A methionine in a loop of cytochrome c, an electron-carrying heme protein, lay at the center of this binding site. The target was the cytochrome c of a bacterium in the FCB group, and the binder was a helical miniprotein of 71 residues.

Target sequence: MKFLTTLSLISILLITGCGSPENDKSSAADKTPGSEFTAFELEHGIGPITEDITISTSDLEKIEKGRQIFDSKCAACHLMTERFVGPALGDVTERRSDAFIMNMILNPSDMARKHPEGLKMLAEYMTPMPFQNVTEEDARAITAYLKHLAEQP

Starting binder sequence: SKLFKKYLKKFRKLRKEFYKKHLAKEKDPEKLVEKVAKFRKAVIKGMEEEGVSPEIIAKVMGMGYQDYLNQ

In silico complex, binder last:
């Protein structure tokens, strides 16, 4: 049987097993951990980065280190100009703060499972971003590289 | 590879349909995460039944190769 036959069963299962939003009070979210997020966390994400930081693009050695880490650990899922396994990253530094990007890199599990923006990305791509075994210093280098790329014509 | 691009394209089409039918109106984060996990398991099973190599499955599904082998 072909690949498509298996996925027909998913559609049937989920139609019968999916809760109806019209039958539930939409107030279930009133008592979820989502109401625990501060304004900072809503804008900058949740994880080890708890301050609004700005990562410099003036250190060319750091940018080169970031490029090497990106190529080895991130490029398998991300392209700069089009969606791949994950979203395109060419404009991510224009849409998200440096702290948000850092928290996505350092704390992808909680971002995907708990954070409103992470949940939207999970629903869209259906591929949770795995932790890449990187340090905070590595994440700073990756972010500097992404910012440097966005500054190029 | 040509085979990887084929299955990635199929996955993208299937997730778009699944999103429209099952996730677009889902307001409970825990149920959304659970539905995504079930969808992913079914897609993996389908690729295994078609004889797709573990390396391609892991790449298409955005998993570490070892994580795929250990599931």
């Amino acid at each position: 049987m072909k690949f498509l036959t298996t996925l027909s069963l998913i559609s049937i299962l989920l139609i019968t097993g999916c809760g109806s939003p019209e039958n539930d009070k939409s107030s279930a979210a009133d008592k979820t951990p989502g109401s625990e997020f501060t304004a900072f966390e809503l804008e900058h994400g949740i994880g080890p980065i708890t301050e609004d930081i700005t990562i410099s693009t003036s250190d060319l050695e750091k940018i080169e280190k970031g490029r090497q880490i990106f190529d080895s650990k991130c490029a398998a899922c991300h392209l700069m100009t089009e969606r791949f396994v994950g979203p395109a990253l060419g404009d991510v530094t224009e849409r998200r703060s440096d702290a948000f990007i850092m928290n996505m890199i350092l704390n992808p599990s909680d971002m995907a499972r708990k954070h409103p923006e992470g949940l939207k990305m999970l629903a869209e791509y259906m591929t949770p971003m795995p932790f890449q075994n990187v340090t905070e210093e590595d994440a700073r280098a990756i972010t500097a590289y992404l910012k440097h790329l966005a500054e190029q014509p | 590879s040509k085979l990887f691009k084929k299955y990635l394209k199929k996955f993208r089409k299937l997730r778009k349909e699944f999103y429209k039918k099952h996730l677009a109106k889902e307001k409970d984060p825990e149920k959304l995460v659970e539905k995504v996990a079930k969808f992913r398991k079914a897609v993996i099973k389908g690729m295994e039944e078609e004889g797709v190599s573990p390396e391609i499955i892991a790449k298409v599904m955005g998993m570490g190769y070892q994580d795929y082998l250990n599931q």

All structures and changes in binding described here were computed, not measured.

In the starting model, that methionine, Met126, was surrounded by the binder's Arg15, Phe18 and Leu23 from helix 1, and Val36, Phe39 and Arg40 from helix 2. On one side, a helical stretch of the target presented Leu119, Leu122 and Ala123. On the other, a target loop carrying Arg83, Phe84 and Val85 met the early turns of helix 1. This design was the first lead.

## Trial 1: position 36

In simulations of the complex, the variant with alanine in place of Val36 was predicted to bind far less favorably than the current lead. From helix 2, the valine had rested against the target's Leu122 and Met126. With alanine, no reliable binding arrangement emerged. Removing valine's methyl branches probably left a gap in the hydrophobic center of the interface.

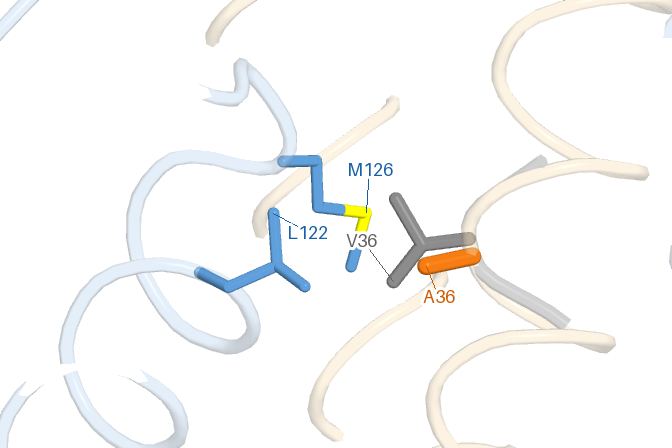
Alanine (orange) in place of Val36 (gray), laid onto the earlier pose, with the target's Leu122 and Met126 (blue). Dashes in these pictures mark polar contacts in a single prediction; the discussion ignores those that don't recur across predictions.

## Trial 2: position 12

Glutamine in place of Arg12 tightened the binder's predicted hold, and this variant became the lead. The helix 1 arginine had hydrogen-bonded to the target backbone at Arg83 and Phe84 and leaned on the Phe84 ring. Glutamine kept only the bond to Phe84. However, the binder's Arg15 gained backbone bonds to Phe84 and Val85, and its Phe11 reached Met126. A shorter, neutral neighbor may have given Arg15 room while reducing the positive charge near Arg83.

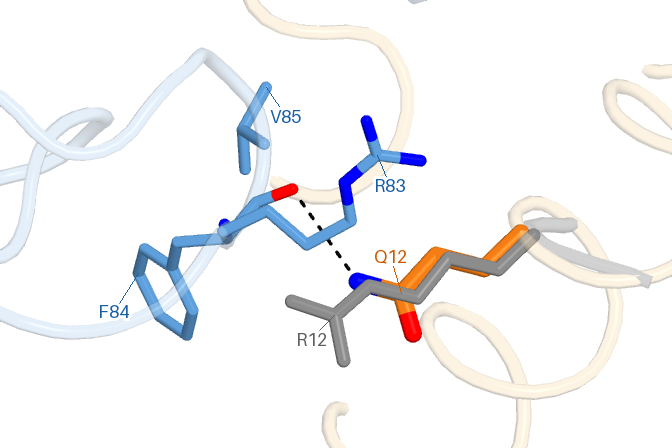
Glutamine in place of Arg12, with the target's Arg83, Phe84 and Val85.

## Trial 3: position 29

The binder with tryptophan in place of Pro29 was predicted to underperform the current lead badly. The proline, at the start of helix 2, had sat against the target's Leu119, and the variant could not be placed with confidence. Proline is compact and suits the first turn of a helix, whereas a large aromatic ring may not have fit here.

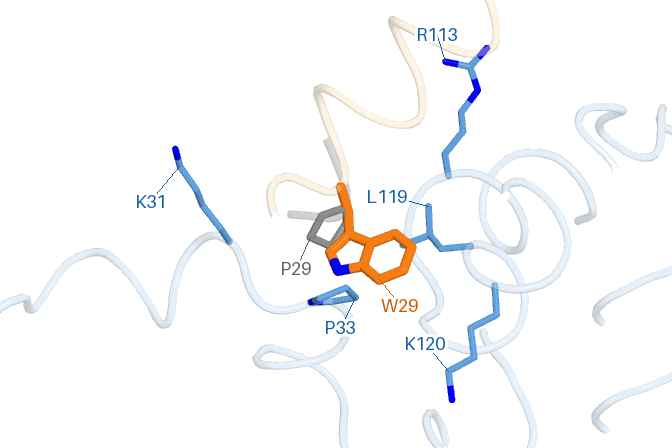
Tryptophan in place of Pro29, with the target's Arg113, Leu119 and Lys120 among the residues drawn.

## Trial 4: positions 15 and 60

Methionine in place of Arg15, with isoleucine in place of Val60, was flagged by the predictions as probably much looser than the current lead. Methionine preserved the packing against the target's Tyr125 and Met126 but lost arginine's hydrogen bonds to the backbone of Phe84, Val85 and Tyr125. The binder shifted, and its Phe11 and Gln12 lost their contacts too. Position 60, in helix 3, only grazed Val85 with either residue. The missing bonds were the likelier cause, although the changes were not tested separately.

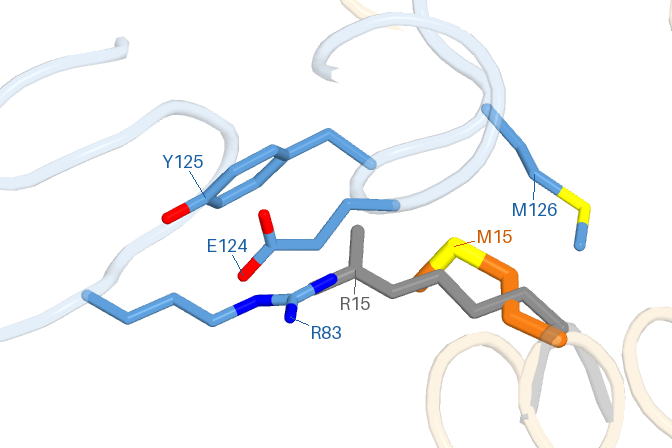
Methionine in place of Arg15, with the old binder laid onto the new pose, beside the target's Arg83, Glu124, Tyr125 and Met126.

## Trial 5: position 61

With histidine in place of Met61, the modelled complex formed less favorably than that of the current lead. Both residues merely brushed the target's Thr127 from helix 3, so direct contacts explained little. The binder moved, and its Phe11 came away from Met126. The more polar histidine may have disturbed the packing among the binder's own helices.

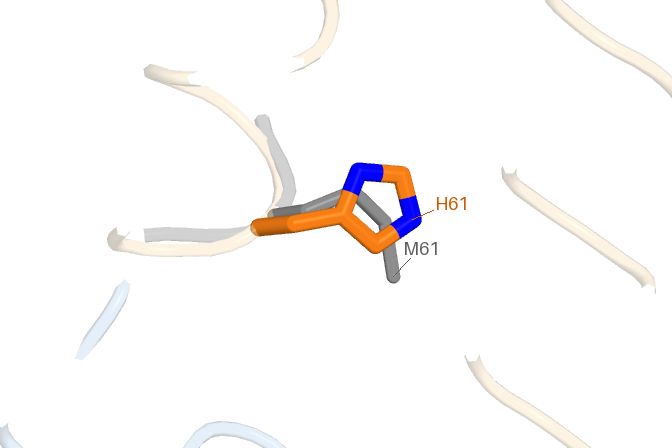
Histidine in place of Met61, with no target residue close enough to be drawn.

## Trial 6: position 15

Tyrosine in place of Arg15 left the computed hold much looser than that of the current lead. No dependable pose remained. Arginine had laid its flexible stem along the target's Tyr125 and Met126 while donating hydrogen bonds to the backbone of both loops. A rigid ring with a single hydroxyl presumably could not do both jobs, even though it removed a positive charge near the target's Arg83.

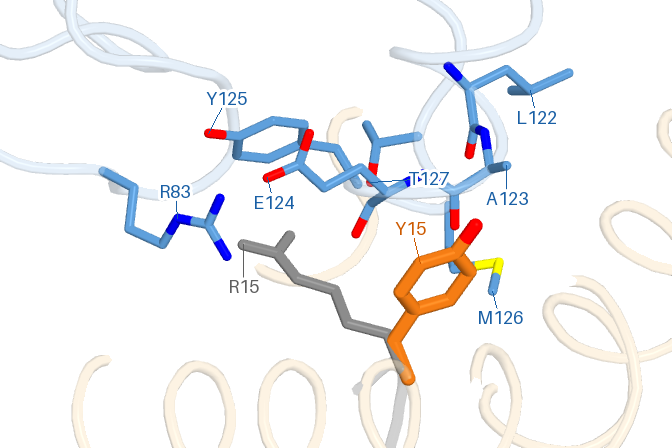
Tyrosine in place of Arg15, laid onto the earlier pose, with the target's Arg83 and the stretch from Leu122 to Thr127.

## Trial 7: positions 40 and 48

The binder with methionine in place of Arg40 and alanine in place of Glu48, both in helix 2, was predicted to fall far short of the current lead. Its position on the target became uncertain. Arg40 had hydrogen-bonded to the backbone of Met126 and lain against Pro128, while Glu48 had made no lasting contact. Suspicion therefore fell on methionine, whose side chain cannot donate that bond, though an indirect effect of the alanine remained possible.

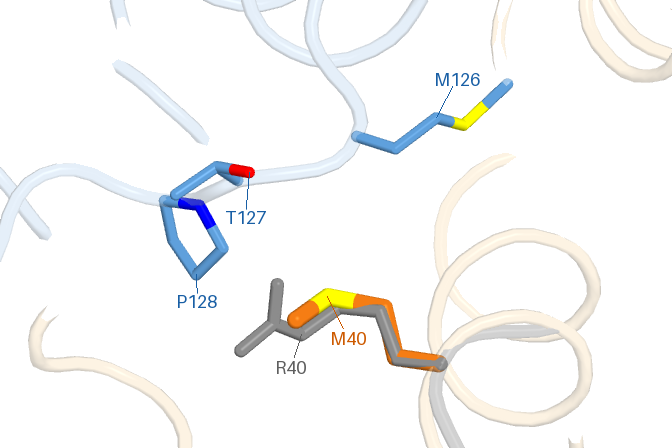
Methionine in place of Arg40, laid onto the earlier pose, with the target's Met126, Thr127 and Pro128.

## Trial 8: positions 15 and 23

Lysine in place of Arg15, with phenylalanine in place of Leu23, was expected to bind more loosely than the current lead. Lysine kept the charge, the packing and the bond to the target's Tyr125 backbone, but no longer bridged to Phe84 and Val85. Phenylalanine retained leucine's contact with Met126 and gave up Ala123. In the shifted pose, the binder's Gln12 bonded to Arg83 and its Tyr19 met Glu124. Lysine's smaller bonding head, phenylalanine's bulk, or both could have caused the decline.

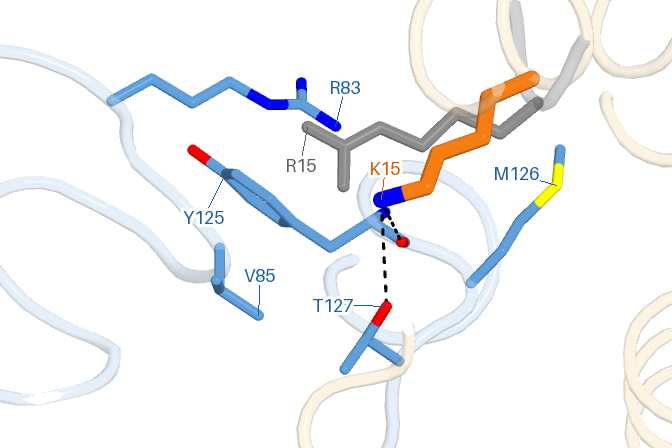
Lysine in place of Arg15, with the old binder laid onto the new pose, beside the target's Arg83, Val85, Tyr125, Met126 and Thr127.

## Trial 9: positions 15 and 33

The variant with asparagine in place of Arg15 and alanine in place of Val33 was computed to bind far less favorably than the current lead. It found no convincing pose. Asparagine can donate hydrogen bonds but was probably too short to span the target's loops. In helix 2, alanine also trimmed a side chain that had rested on the target's Arg113, so either change could have contributed.

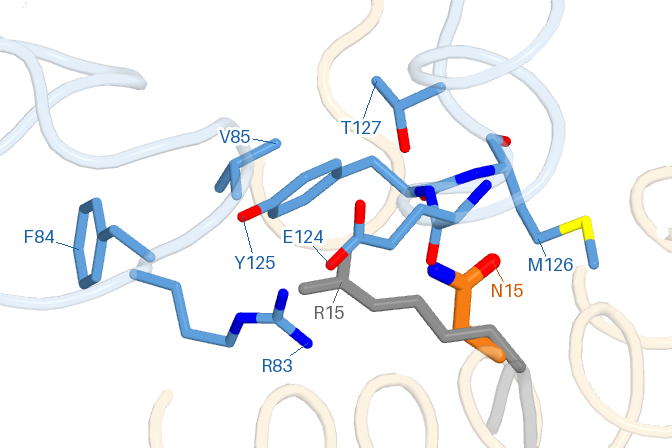
Asparagine in place of Arg15, laid onto the earlier pose, with the target's Arg83 to Val85 and Glu124 to Thr127.

## Trial 10: positions 15 and 29

Phenylalanine in place of both Arg15 and Pro29 greatly loosened the predicted hold relative to the current lead. The model could not settle on a placement. A phenyl ring offered nothing to replace arginine's bonds with the target backbone, and the ring at position 29 may have crowded Leu119. The result echoed the earlier aromatic changes at each position without apportioning the loss.

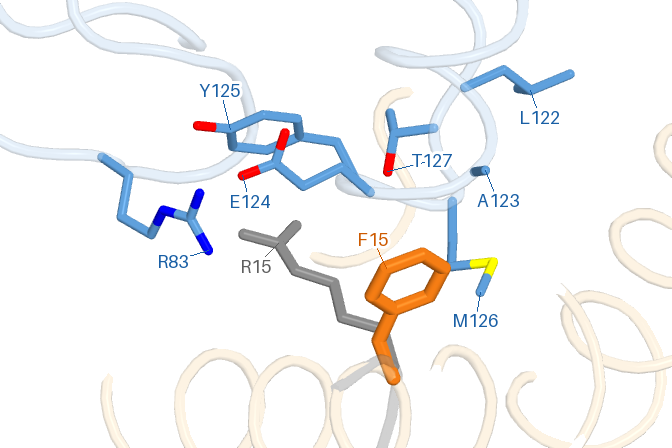
Phenylalanine in place of Arg15, laid onto the earlier pose, with the target's Arg83 and Leu122 to Thr127.

## Trial 11: position 4

The binder with histidine in place of Phe4 underperformed the current lead in the predictions. Near the start of helix 1, phenylalanine had packed against the target's Phe84, which histidine hardly reached. The binder's Arg40 gained a hydrogen bond to Thr127, but that evidently did not compensate. A smaller, more polar ring seemed a poorer partner for this hydrophobic patch.

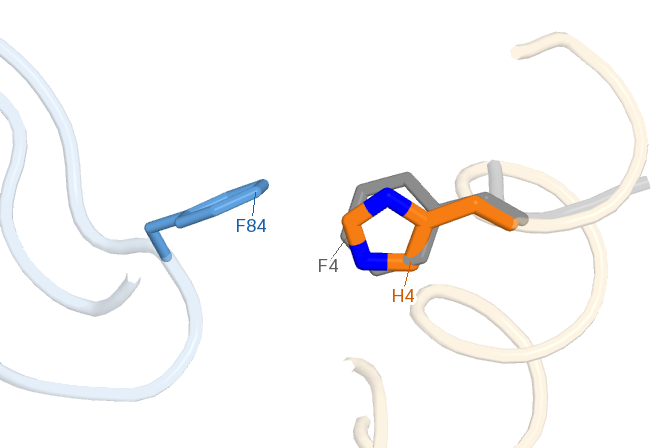
Histidine in place of Phe4, with the old binder laid onto the new pose, beside the target's Phe84.

## Trial 12: positions 8 and 33

Phenylalanine in place of Leu8, with isoleucine in place of Val33, was flagged by the predictions as probably tighter than the current lead, and both changes were carried forward. In helix 1, phenylalanine covered the target's Phe84 and Val85, as leucine had, but with a broader face. Isoleucine kept valine's contact with Arg113 and extended to Leu119. Meanwhile, the binder's Phe11 eased off Met126 and its Gln12 lost the bond to Phe84. Fuller hydrophobic packing plausibly outweighed these losses, though neither change could be credited alone.

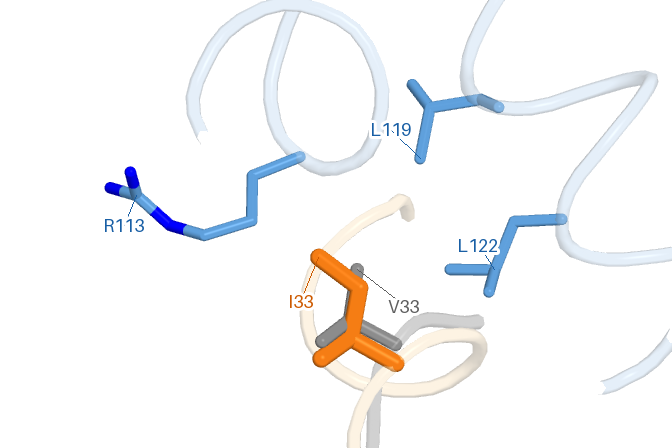
Isoleucine in place of Val33, with the target's Arg113, Leu119 and Leu122.

## Trial 13: position 11

The variant with methionine in place of Phe11 was predicted to bind less favorably than the current lead. The helix 1 ring had only skimmed the target's Tyr125, Met126 and Thr127, and methionine made no sustained contact. The binder shifted, and its Arg15 traded backbone bonds with Phe84 and Tyr125 for a bond with Glu124. Despite its light touch, the ring may have helped keep the arginine aligned.

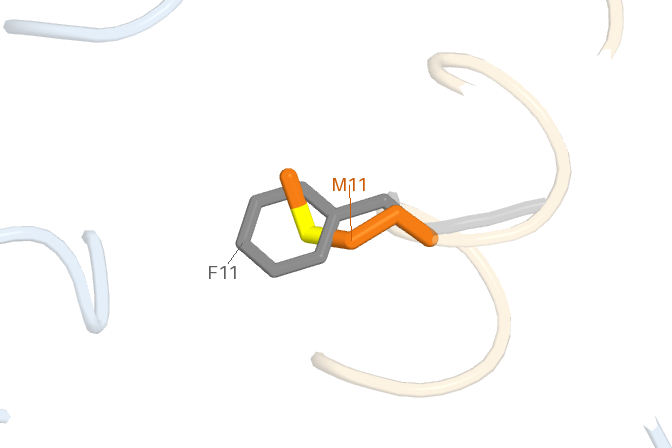
Methionine in place of Phe11, with the old binder laid onto the new pose and no target residue near enough to draw.

## Trial 14: position 19

Valine in place of Tyr19 left the modelled hold looser than that of the current lead. Tyrosine had reached from helix 1 to the target's Ala123, whereas valine touched Met126 in a shifted pose. The binder's Arg15 again exchanged its backbone bonds to Phe84 and Tyr125 for a bond to Glu124. The long aromatic side chain probably helped set the binder's position against the target helix.

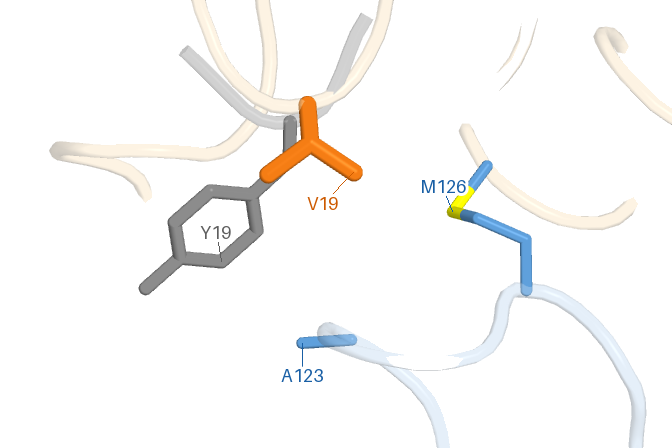
Valine in place of Tyr19, with the target's Ala123 and Met126.

## Trial 15: position 23

The binder with alanine in place of Leu23 was predicted to outbind the current lead and replaced it. Leucine had touched the target's Ala123 and Met126, while alanine kept only Ala123. The binder's Leu32 now also reached Leu119. Less bulk at the end of helix 1 may have let helix 2 settle more snugly, a reading consistent with the decline in the variant that carried phenylalanine here.

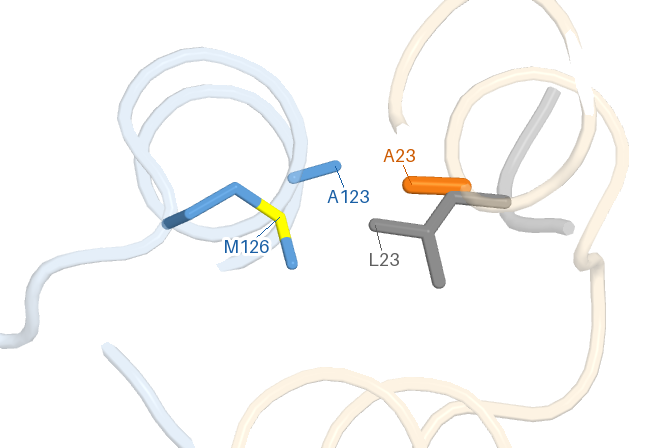
Alanine in place of Leu23, with the target's Ala123 and Met126.

## Trial 16: positions 4 and 11

Methionine in place of both Phe4 and Phe11 was flagged by the predictions as probably far looser than the current lead. Met4 scarcely touched the target's Phe84, and Met11 only grazed Thr127. The binder's Arg15 lost its backbone bonds to Phe84 and Val85, and its Ala23 left Ala123, although Arg40 gained packing against Thr127. Both rings had already seemed useful when changed singly, and flexible methionines probably braced helix 1 less well.

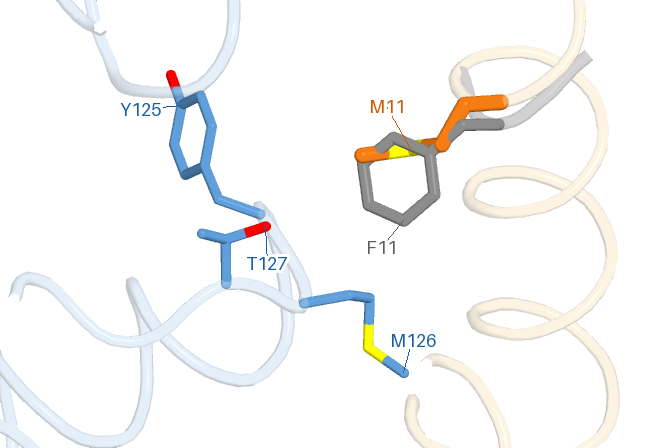
Methionine in place of Phe11, with the target's Tyr125, Met126 and Thr127.

## Trial 17: position 32

In simulations, the variant with isoleucine in place of Leu32 was predicted to bind about as favorably as the current lead, which was retained. From helix 2, isoleucine kept the contact with the target's Ala123 but not Leu119. The binder's Ala23 also left Ala123, and its Arg40 lost a bond to Thr127. Elsewhere, the binder's Lys10, Leu14 and Phe18 met the target's N-terminal Phe3, Leu7 and Ile10, respectively. These gains and losses may have balanced.

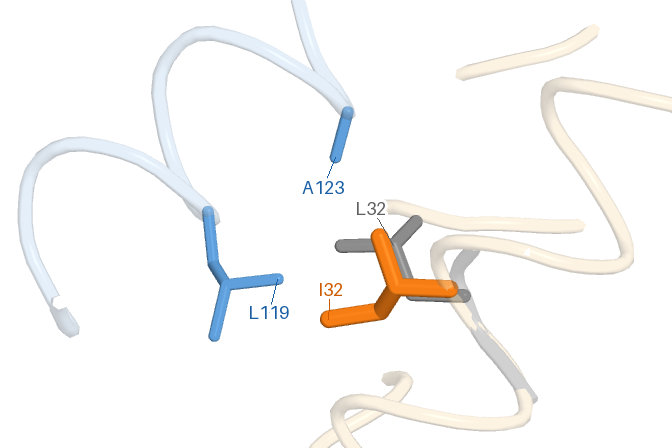
Isoleucine in place of Leu32, with the old binder laid onto the new pose, beside the target's Leu119 and Ala123.

## The final design

The best design was the lead from trial 15, with phenylalanine in place of Leu8, glutamine in place of Arg12, alanine in place of Leu23 and isoleucine in place of Val33. Its interface was modelled with confidence, and it was predicted to bind far better than the starting design.

Final binder sequence: SKLFKKYFKKFQKLRKEFYKKHAAKEKDPEKLIEKVAKFRKAVIKGMEEEGVSPEIIAKVMGMGYQDYLNQ

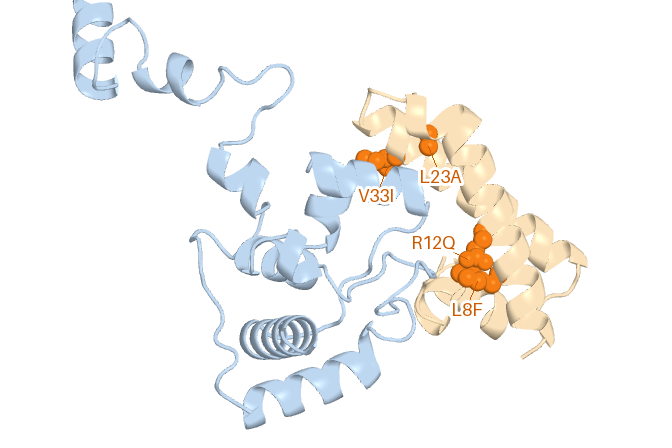
The final complex, with the target in pale blue, the binder in pale orange and the side chains that differ from the start as orange spheres.

## What this target wants from a binder

The predictions favored a hydrophobic enclosure for the target's Met126, built from the binder's Phe18, Val36 and Phe39, although only the valine was tested. They also favored long hydrogen-bond donors reaching the target's loop backbone. Arg15 bridged Phe84, Val85 and Tyr125 despite the nearby Arg83, and Arg40 bonded to Met126 and Thr127. Every variant lacking either arginine fared worse, though most carried a second change.

Along helix 1, the models preferred aromatic rings at positions 4 and 8 against the target's Phe84, phenylalanine at 11, neutral glutamine at 12, and tyrosine at 19 and a small alanine at 23, both against Ala123. In helix 2, they favored compact proline at 29, leucine or isoleucine at 32, and isoleucine at 33 against Arg113. The changes at 8 and 33 were supported only as a pair.

The predictions argued against shrinking Val36, placing large rings at 15 or 29, and replacing the aromatics of helix 1 with smaller or more flexible side chains. They also advised care with residues such as Phe11 and Met61, which hardly touched the target yet appeared to help keep the binder in position.